# Nanobody variants against a HicA family toxin

The target is a bacterial HicA family toxin from a type II toxin-antitoxin system. The sequence used here may represent only one domain of the protein.

Target sequence: MPKDFYPELSRLLREAGWGPVSGGKGSHEKWRHPDQAHALLVPRSKSRHTANGILKQAGLPKTF

Starting binder, a 123-residue nanobody (VHH): EVQLVESGGGLVKPGGSLRLSCAASGFSVSEARMAWFRQAPGKEREFVSAIDVNGDIRYADSVKGRFTISRDNAKNSLYLQMNSLRAEDTAVYYCAALYIARSGGRISAKNVWGQGTLVTVSS

In silico complex, binder last:
Amino acid sequence: MPKDFYPELSRLLREAGWGPVSGGKGSHEKWRHPDQAHALLVPRSKSRHTANGILKQAGLPKTF
Amino acid sequence: EVQLVESGGGLVKPGGSLRLSCAASGFSVSEARMAWFRQAPGKEREFVSAIDVNGDIRYADSVKGRFTISRDNAKNSLYLQMNSLRAEDTAVYYCAALYIARSGGRISAKNVWGQGTLVTVSS
């Protein structure tokens, strides 16, 4: 089966202080951090490249 | 052991400057989101500045143009240059790090805080 990076990505984001908020659209969730002005738009289904791109937007190193 | 140790706090007059340092051990500052927070007496801890792993820098609006965050990867240290200090900058300043740790095949995001260094801005 194709590897799904979403479960581990979401766990890392929560550990980093991000959390989902209302206002997502379609298959994308909106996430915010209390210390950061920008939001993340996180697809519910993720490739490795997308997951690492979201970590970069969150200020974290490429991990996957 | 993972540690952050702040230094450089002290008493300074309004309009003055201070440089805070934060020495990190147990992880590399180049692979962490490094940040400064502050907490004034009787107030909640508030964000001051951060530098992300990719080098992007952010400041709270109240300190923009007066404070400069930087890191020195060779010394594994984070700095905060504070200029044009005001009484409202009086607080305990904390260094914080968010990094990725690997243990037993599991990856985790870890938050680490220093003990703080006191900055007092007073006439």
């Amino acid at each position: 089966m194709p590897k799904d990076f979403y479960p581990e990505l979401s766990r890392l984001l929560r550990e980093a202080g991000w959390g989902p908020v209302s206002g997502g659209k379609g298959s994308h969730e909106k996430w915010r951090h209390p210390d950061q002005a920008h939001a993340l738009l996180v697809p519910r289904s993720k490739s490795r490249h997308t997951a690492n791109g979201i970590l970069k937007q969150a200020g974290l190193p490429k991990t996957f | 052991e993972v540690q952050l140790v702040e230094s450089g706090g002290g008493l300074v007059k309004p309009g003055g400057s201070l440089r805070l340092s934060c020495a990190a051990s147990g992880f590399s500052v180049s692979e962490a989101r490094m940040a400064w927070f502050r907490q004034a007496p009787g107030k909640e801890r508030e964000f001051v500045s951060a530098i992300d792993v990719n080098g992007d820098i952010r400041y709270a609006d109240s300190v923009k143009g007066r404070f400069t965050i930087s890191r020195d990867n060779a010394k594994n240290s984070l700095y905060l240059q504070m200029n044009s200090l005001r009484a409202e900058d009086t607080a305990v300043y904390y260094c914080a790090a968010l990094y990725i740790a690997r243990s037993g095949g599991r990856i985790s995001a870890k938050n680490v805080w220093g003990q703080g260094t006191l900055v007092t801005v007073s006439s």

The site on the target combines helical residues, including Arg11, Leu12, Glu15, Ala16 and Lys56, with loop stretches from His33 to His38 and from Gly59 to Phe64. Numbering is sequential along each chain and follows no antibody scheme. Nothing here is measured: all structures and outcomes are computed predictions.

## 1. A109R

Binder Ala109, in CDR3, lies against target Glu15 and Ala16, and its backbone hydrogen-bonds to Glu15. With A109R, predicted binding suffers. The variant cannot be placed on the target with confidence, so its contacts are unknown. Arginine is probably too long for a position so close to the helix, and alanine stays.

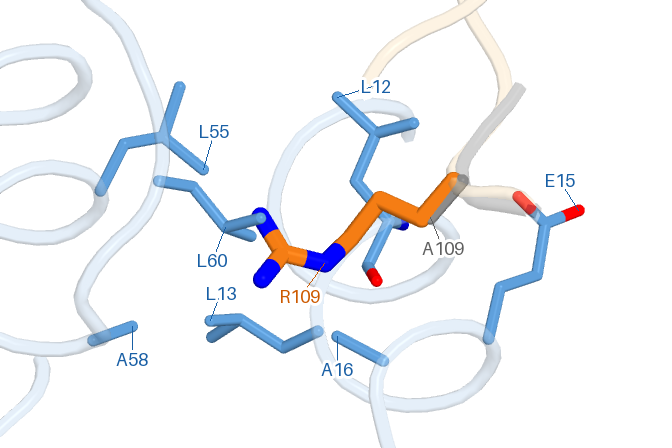
A109R laid onto the earlier design's pose, with the old side chain in gray, the new one in orange and target residues, including Leu12, Glu15 and Ala16, in blue. Dashes in these pictures mark polar contacts in a single prediction; the text goes by what most predictions agree on, which may be fewer bonds.

## 2. L98K

Binder Leu98, also in CDR3, touches target Ala16 and Leu60. The computed verdict on L98K is weaker binding. No reliable arrangement of the complex emerges. A likely cause is the cost of burying a charge against nonpolar side chains, and the mutation is dropped.

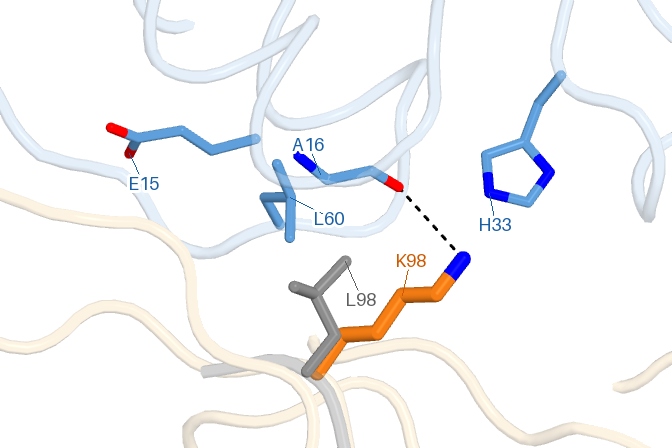
L98K with target Glu15, Ala16, His33 and Leu60.

## 3. L98Y

Tyrosine replaces the same leucine beside target Ala16 and Leu60. When introduced into this binder, L98Y is predicted to impair binding. The binder's placement is again uncertain, which suggests that a broad, rigid ring fits this space poorly. The starting sequence remains the best design so far.

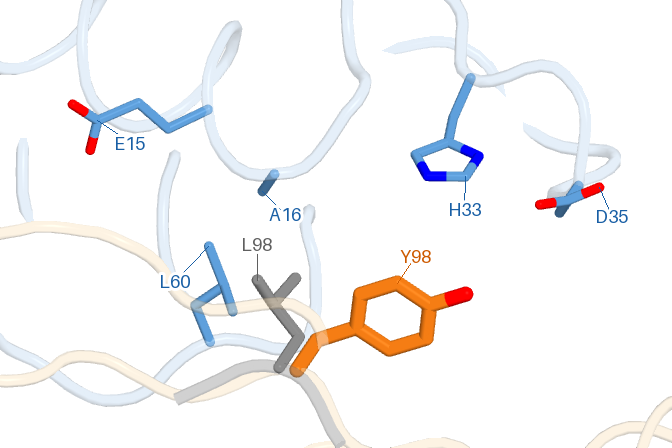
L98Y with target Glu15, Ala16, His33, Asp35 and Leu60.

## 4. A109V

This step puts valine in place of binder Ala109, the neighbour of target Glu15 and Ala16. With A109V, binding is expected to stay level with the best design so far. Valine keeps alanine's contacts and also reaches target Leu12. However, binder Leu98 loses touch with target Leu60, and binder Asn111 loses its hydrogen bond to the backbone of target Glu15. The gain and losses may cancel, and the mutation is not kept.

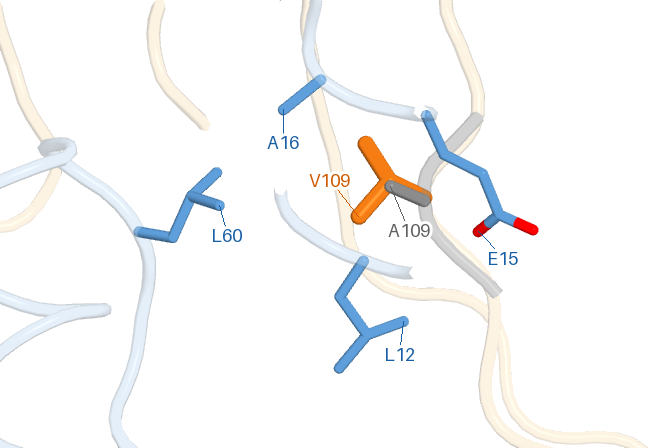
A109V with target Leu12, Glu15, Ala16 and Leu60.

## 5. N54D

Binder Asn54, in CDR2, only grazes target Lys56. With N54D, modelled binding is essentially unaffected. The aspartate forms a salt bridge with Lys56, but such a pair may do little more than repay the cost of taking both charges partly out of water. Asparagine stays.

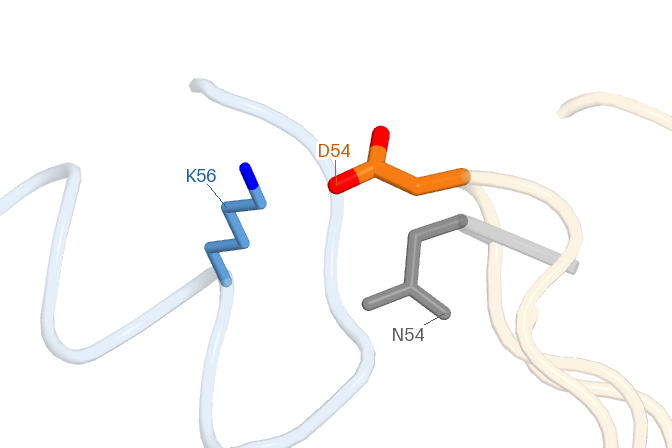
N54D with target Lys56.

## 6. R33Y

Binder Arg33, in CDR1, rests against target Gln36. The predicted verdict on R33Y is improved binding. Tyrosine also rests against Gln36, while binder Asn54 now settles against target Lys56 and hydrogen-bonds to its backbone. A neutral ring may offer a firmer surface than flexible arginine and help CDR2 seat nearby. R33Y is carried forward.

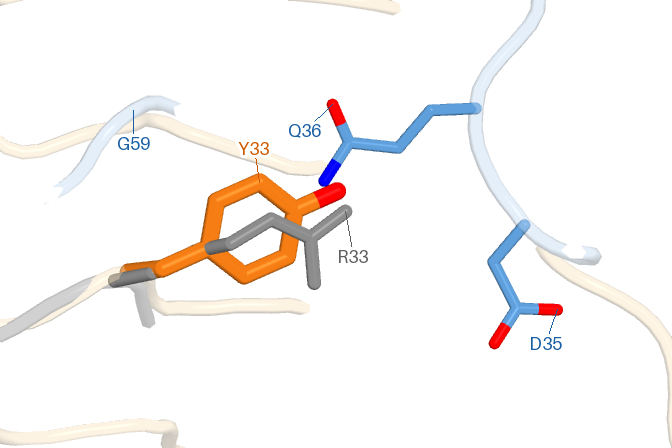
R33Y with target Asp35, Gln36 and Gly59.

## 7. E31M

Binder Glu31, in CDR1, makes only marginal contact with target Pro61. Introducing E31M is predicted to improve binding. Methionine lies against the proline ring, a nonpolar surface that plausibly suits it better than it suits a carboxylate. The best design so far is now E31M/R33Y.

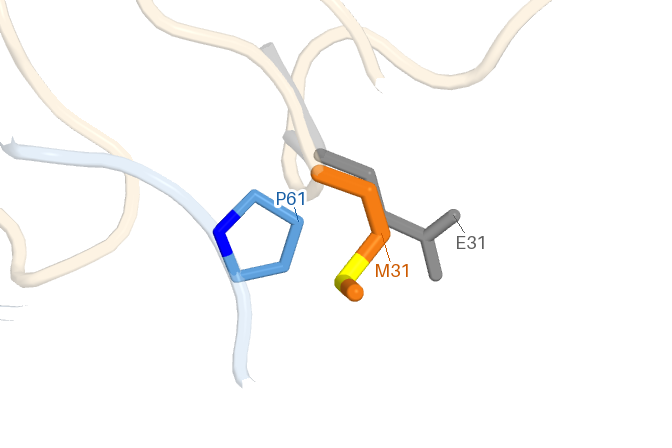
E31M with target Pro61.

## 8. L98V

Valine shortens binder Leu98, which still touches target Ala16 and Leu60. With L98V, binding is expected to increase relative to the best design so far. Valine has the same partners, so the contacts alone do not explain the gain. Its branch next to the backbone limits its motion and may give a neater fit. The mutation is kept, giving E31M/R33Y/L98V.

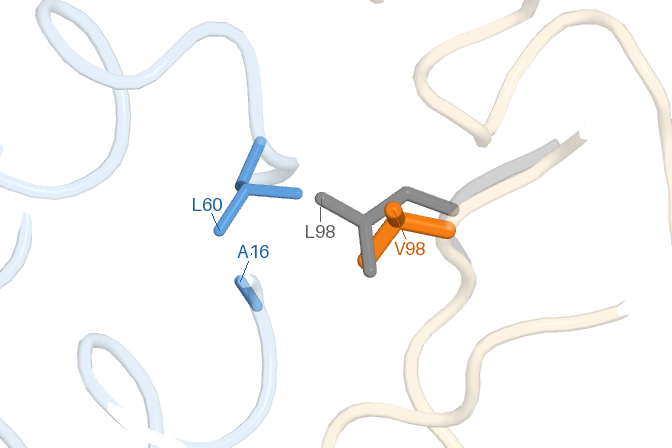
L98V with target Ala16 and Leu60.

## 9. R102S

Binder Arg102, in CDR3, hydrogen-bonds to the backbone of target Thr63. With R102S, computed binding suffers. Serine makes no lasting contact with the target. Binder Ile100 takes over from Ile107 in touching target Thr63, and binder Arg58 picks up a hydrogen bond to target His38. These shifts apparently do not make up for losing arginine's reach, and Arg102 stays.

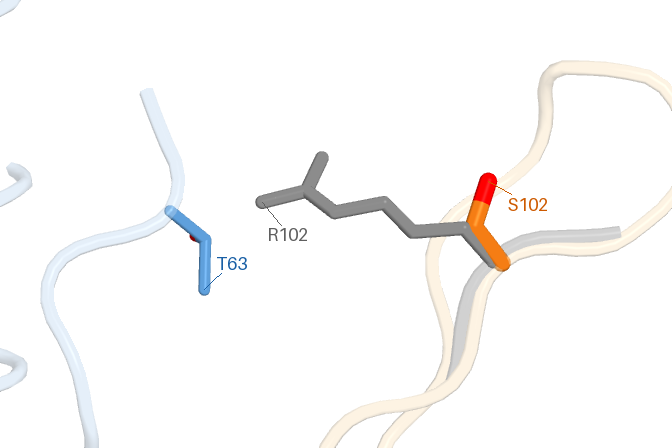
R102S with target Thr63.

## 10. N111D

Binder Asn111, in CDR3, hydrogen-bonds to the backbone of target Glu15. The modelled verdict on N111D is much weaker binding, with no dependable structure for the complex. Asparagine can donate a hydrogen bond to a backbone carbonyl, whereas charged aspartate cannot. That loss, along with a negative charge near Glu15, probably accounts for the result. The mutation is discarded.

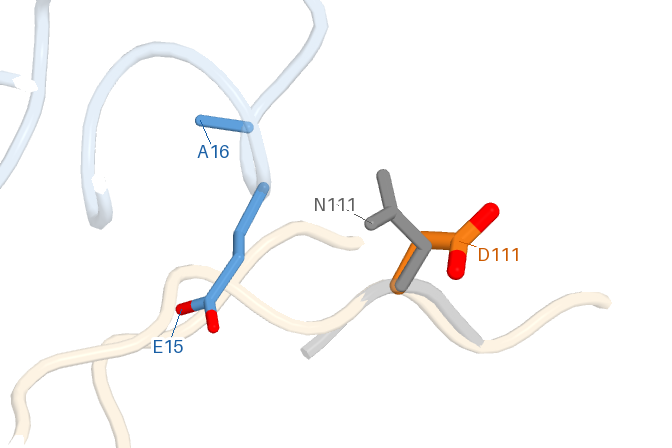
N111D laid onto the earlier design's pose, with target Glu15 and Ala16.

## 11. V98F

Phenylalanine replaces binder Val98, which contacts target Ala16 and Leu60. In this binder, V98F is predicted to impair binding severely, and the variant has no well-defined position on the target. Read alongside L98Y, this points to the bulk of the ring as the likely problem, since phenylalanine lacks tyrosine's polar hydroxyl. The mutation is not kept.

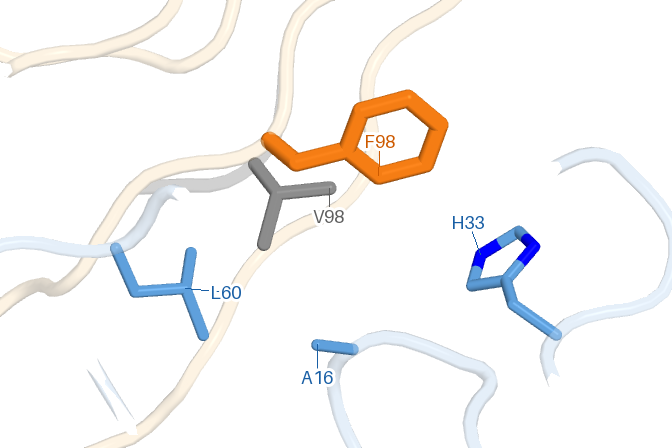
V98F with target Ala16, His33 and Leu60.

## 12. R106D

Binder Arg106, in CDR3, forms a salt bridge with target Glu15 but also lies against the like-charged target Arg11. With R106D, binding is expected to stay about level with the best design so far. Aspartate has no persistent partner on the target. Removing an attraction and a repulsion together may leave little net change, and arginine stays.

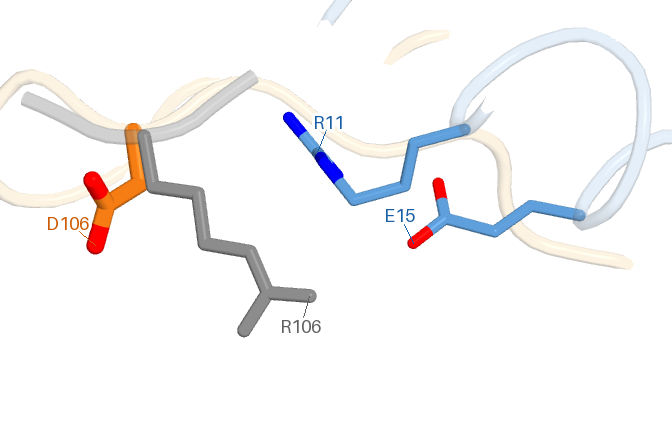
R106D with target Arg11 and Glu15.

## 13. Y33E

Glutamate replaces binder Tyr33, the CDR1 residue against target Gln36. With Y33E, predicted binding suffers badly. The complex is too uncertain for contacts to be read. The mutation removes the ring's flat surface and may leave a negative charge poorly solvated between the target's loops. Tyrosine is retained.

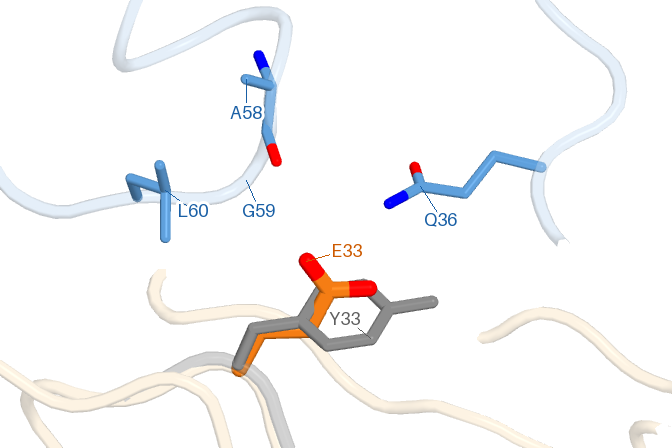
Y33E laid onto the earlier design's pose, with target Gln36, Ala58, Gly59 and Leu60.

## 14. V98I

Isoleucine adds a carbon to binder Val98, next to target Ala16 and Leu60. The computed verdict on V98I is improved binding. The partners are unchanged, so the reason is probably shape: isoleucine keeps valine's branch near the backbone and fills a little more space, without a ring's bulk or lysine's charge. The best design so far becomes E31M/R33Y/L98I.

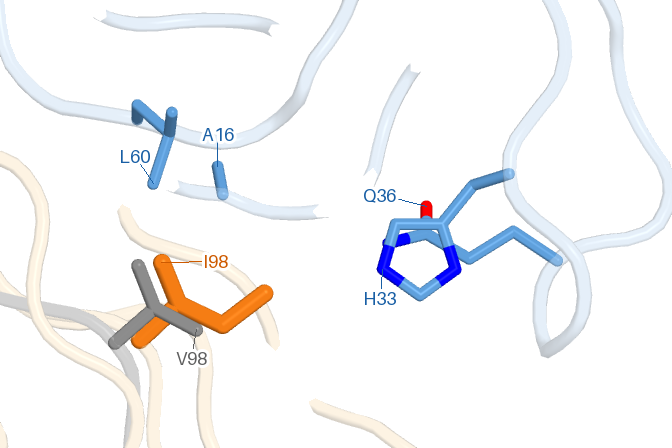
V98I with target Ala16, His33, Gln36 and Leu60.

## 15. D52Y

Binder Asp52, in CDR2, sits against target Gly59. When introduced, D52Y has no clear effect on predicted binding. Tyrosine hydrogen-bonds to target Gln36 and touches His38, Ala58 and Gly59. Binder Tyr33 also reaches target Gly59, but binder Asn54 loses its hydrogen bond to the backbone of target Lys56. That loss may offset the wider contact, and aspartate stays.

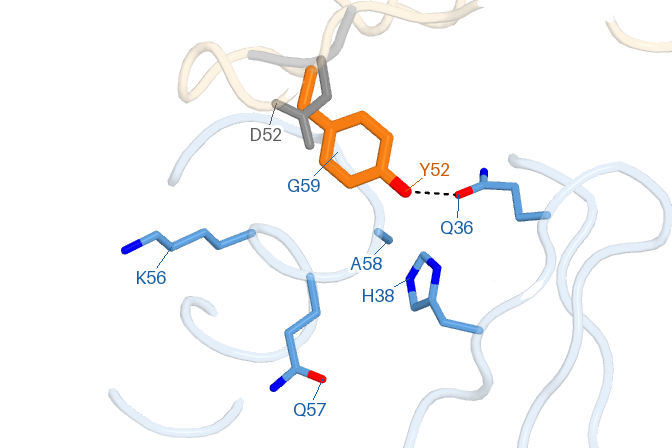
D52Y with target residues including Gln36, His38, Lys56, Ala58 and Gly59.

## 16. N111D

The mutation from step 10 is now made in the binder carrying Ile98, where Asn111 still hydrogen-bonds to the backbone of target Glu15. With N111D, binding is expected to fall far below that of the best design so far. Once more the binder cannot be placed reliably, which is consistent with a need for a neutral hydrogen-bond donor here. Asparagine stays.

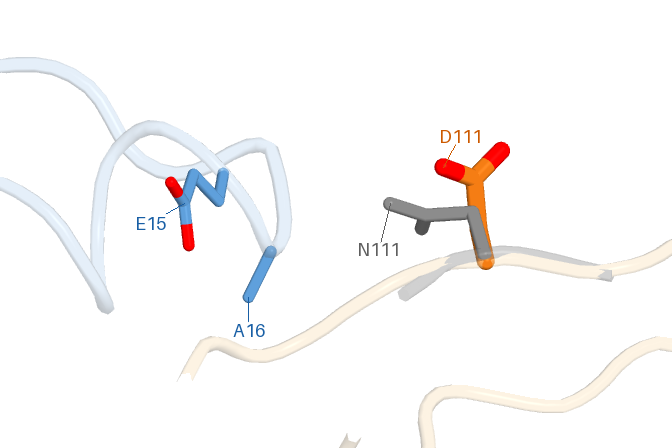
N111D overlaid on the earlier design's pose, beside target Glu15 and Ala16.

## 17. I100V

Binder Ile100, in CDR3, leans on target Pro61. With I100V, modelled binding suffers. Valine touches both Pro61 and Thr63 on the target, so the contacts give no obvious explanation. The shorter side chain may cover the proline less fully. Isoleucine is retained.

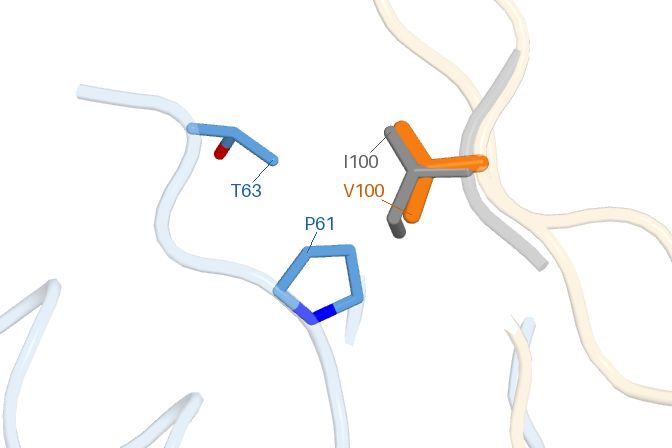
I100V with target Pro61 and Thr63.

## The best design overall

The top-ranked variant is E31M/R33Y/L98I, from step 14. Its predicted binding is far better than that of the starting design, and its interface is modelled with moderate confidence.

Final sequence: EVQLVESGGGLVKPGGSLRLSCAASGFSVSMAYMAWFRQAPGKEREFVSAIDVNGDIRYADSVKGRFTISRDNAKNSLYLQMNSLRAEDTAVYYCAAIYIARSGGRISAKNVWGQGTLVTVSS

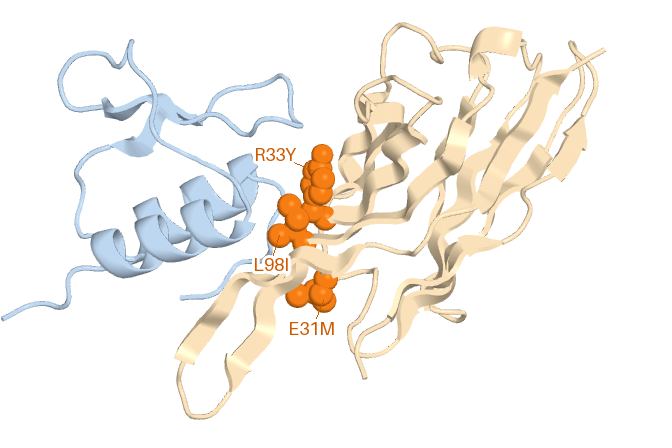
The whole final complex, with the target in pale blue, the binder in pale orange and the side chains changed by E31M/R33Y/L98I as orange spheres.

## What this target wants from a binder

The predictions favor nonpolar side chains matched in shape to the target's hydrophobic surface. At binder position 98, facing target Ala16 and Leu60, isoleucine ranks above valine, and valine above leucine. Binder Met31, Val53 and Ile100 gather around target Pro61, while binder Ile107 covers target Leu12, Thr63 and Phe64. Tyrosine is the best residue tried at binder position 33, against target Gln36, and position 109 suits a small residue such as alanine or valine.

The favored design also hydrogen-bonds to the target's backbone: binder Asn111 to target Glu15, binder Asn54 to target Lys56, and the main chain of binder Val53 to target Gly59. Arginine is preferred over serine at binder position 102, although it is not among the final model's steady contacts. Binder framework residues Phe37 and Arg45 meet target Asp35, and binder Arg58 meets target His38, but no step tests their contribution.

The predictions disfavor lysine or an aromatic ring at binder position 98, arginine at 109, glutamate at 33, aspartate at 111 and valine at 100. A new salt bridge at 54, a charge reversal at 106 and broader contact at 52 each leave predicted binding about level, so extra contacts or altered charges are not enough on their own to make a better design.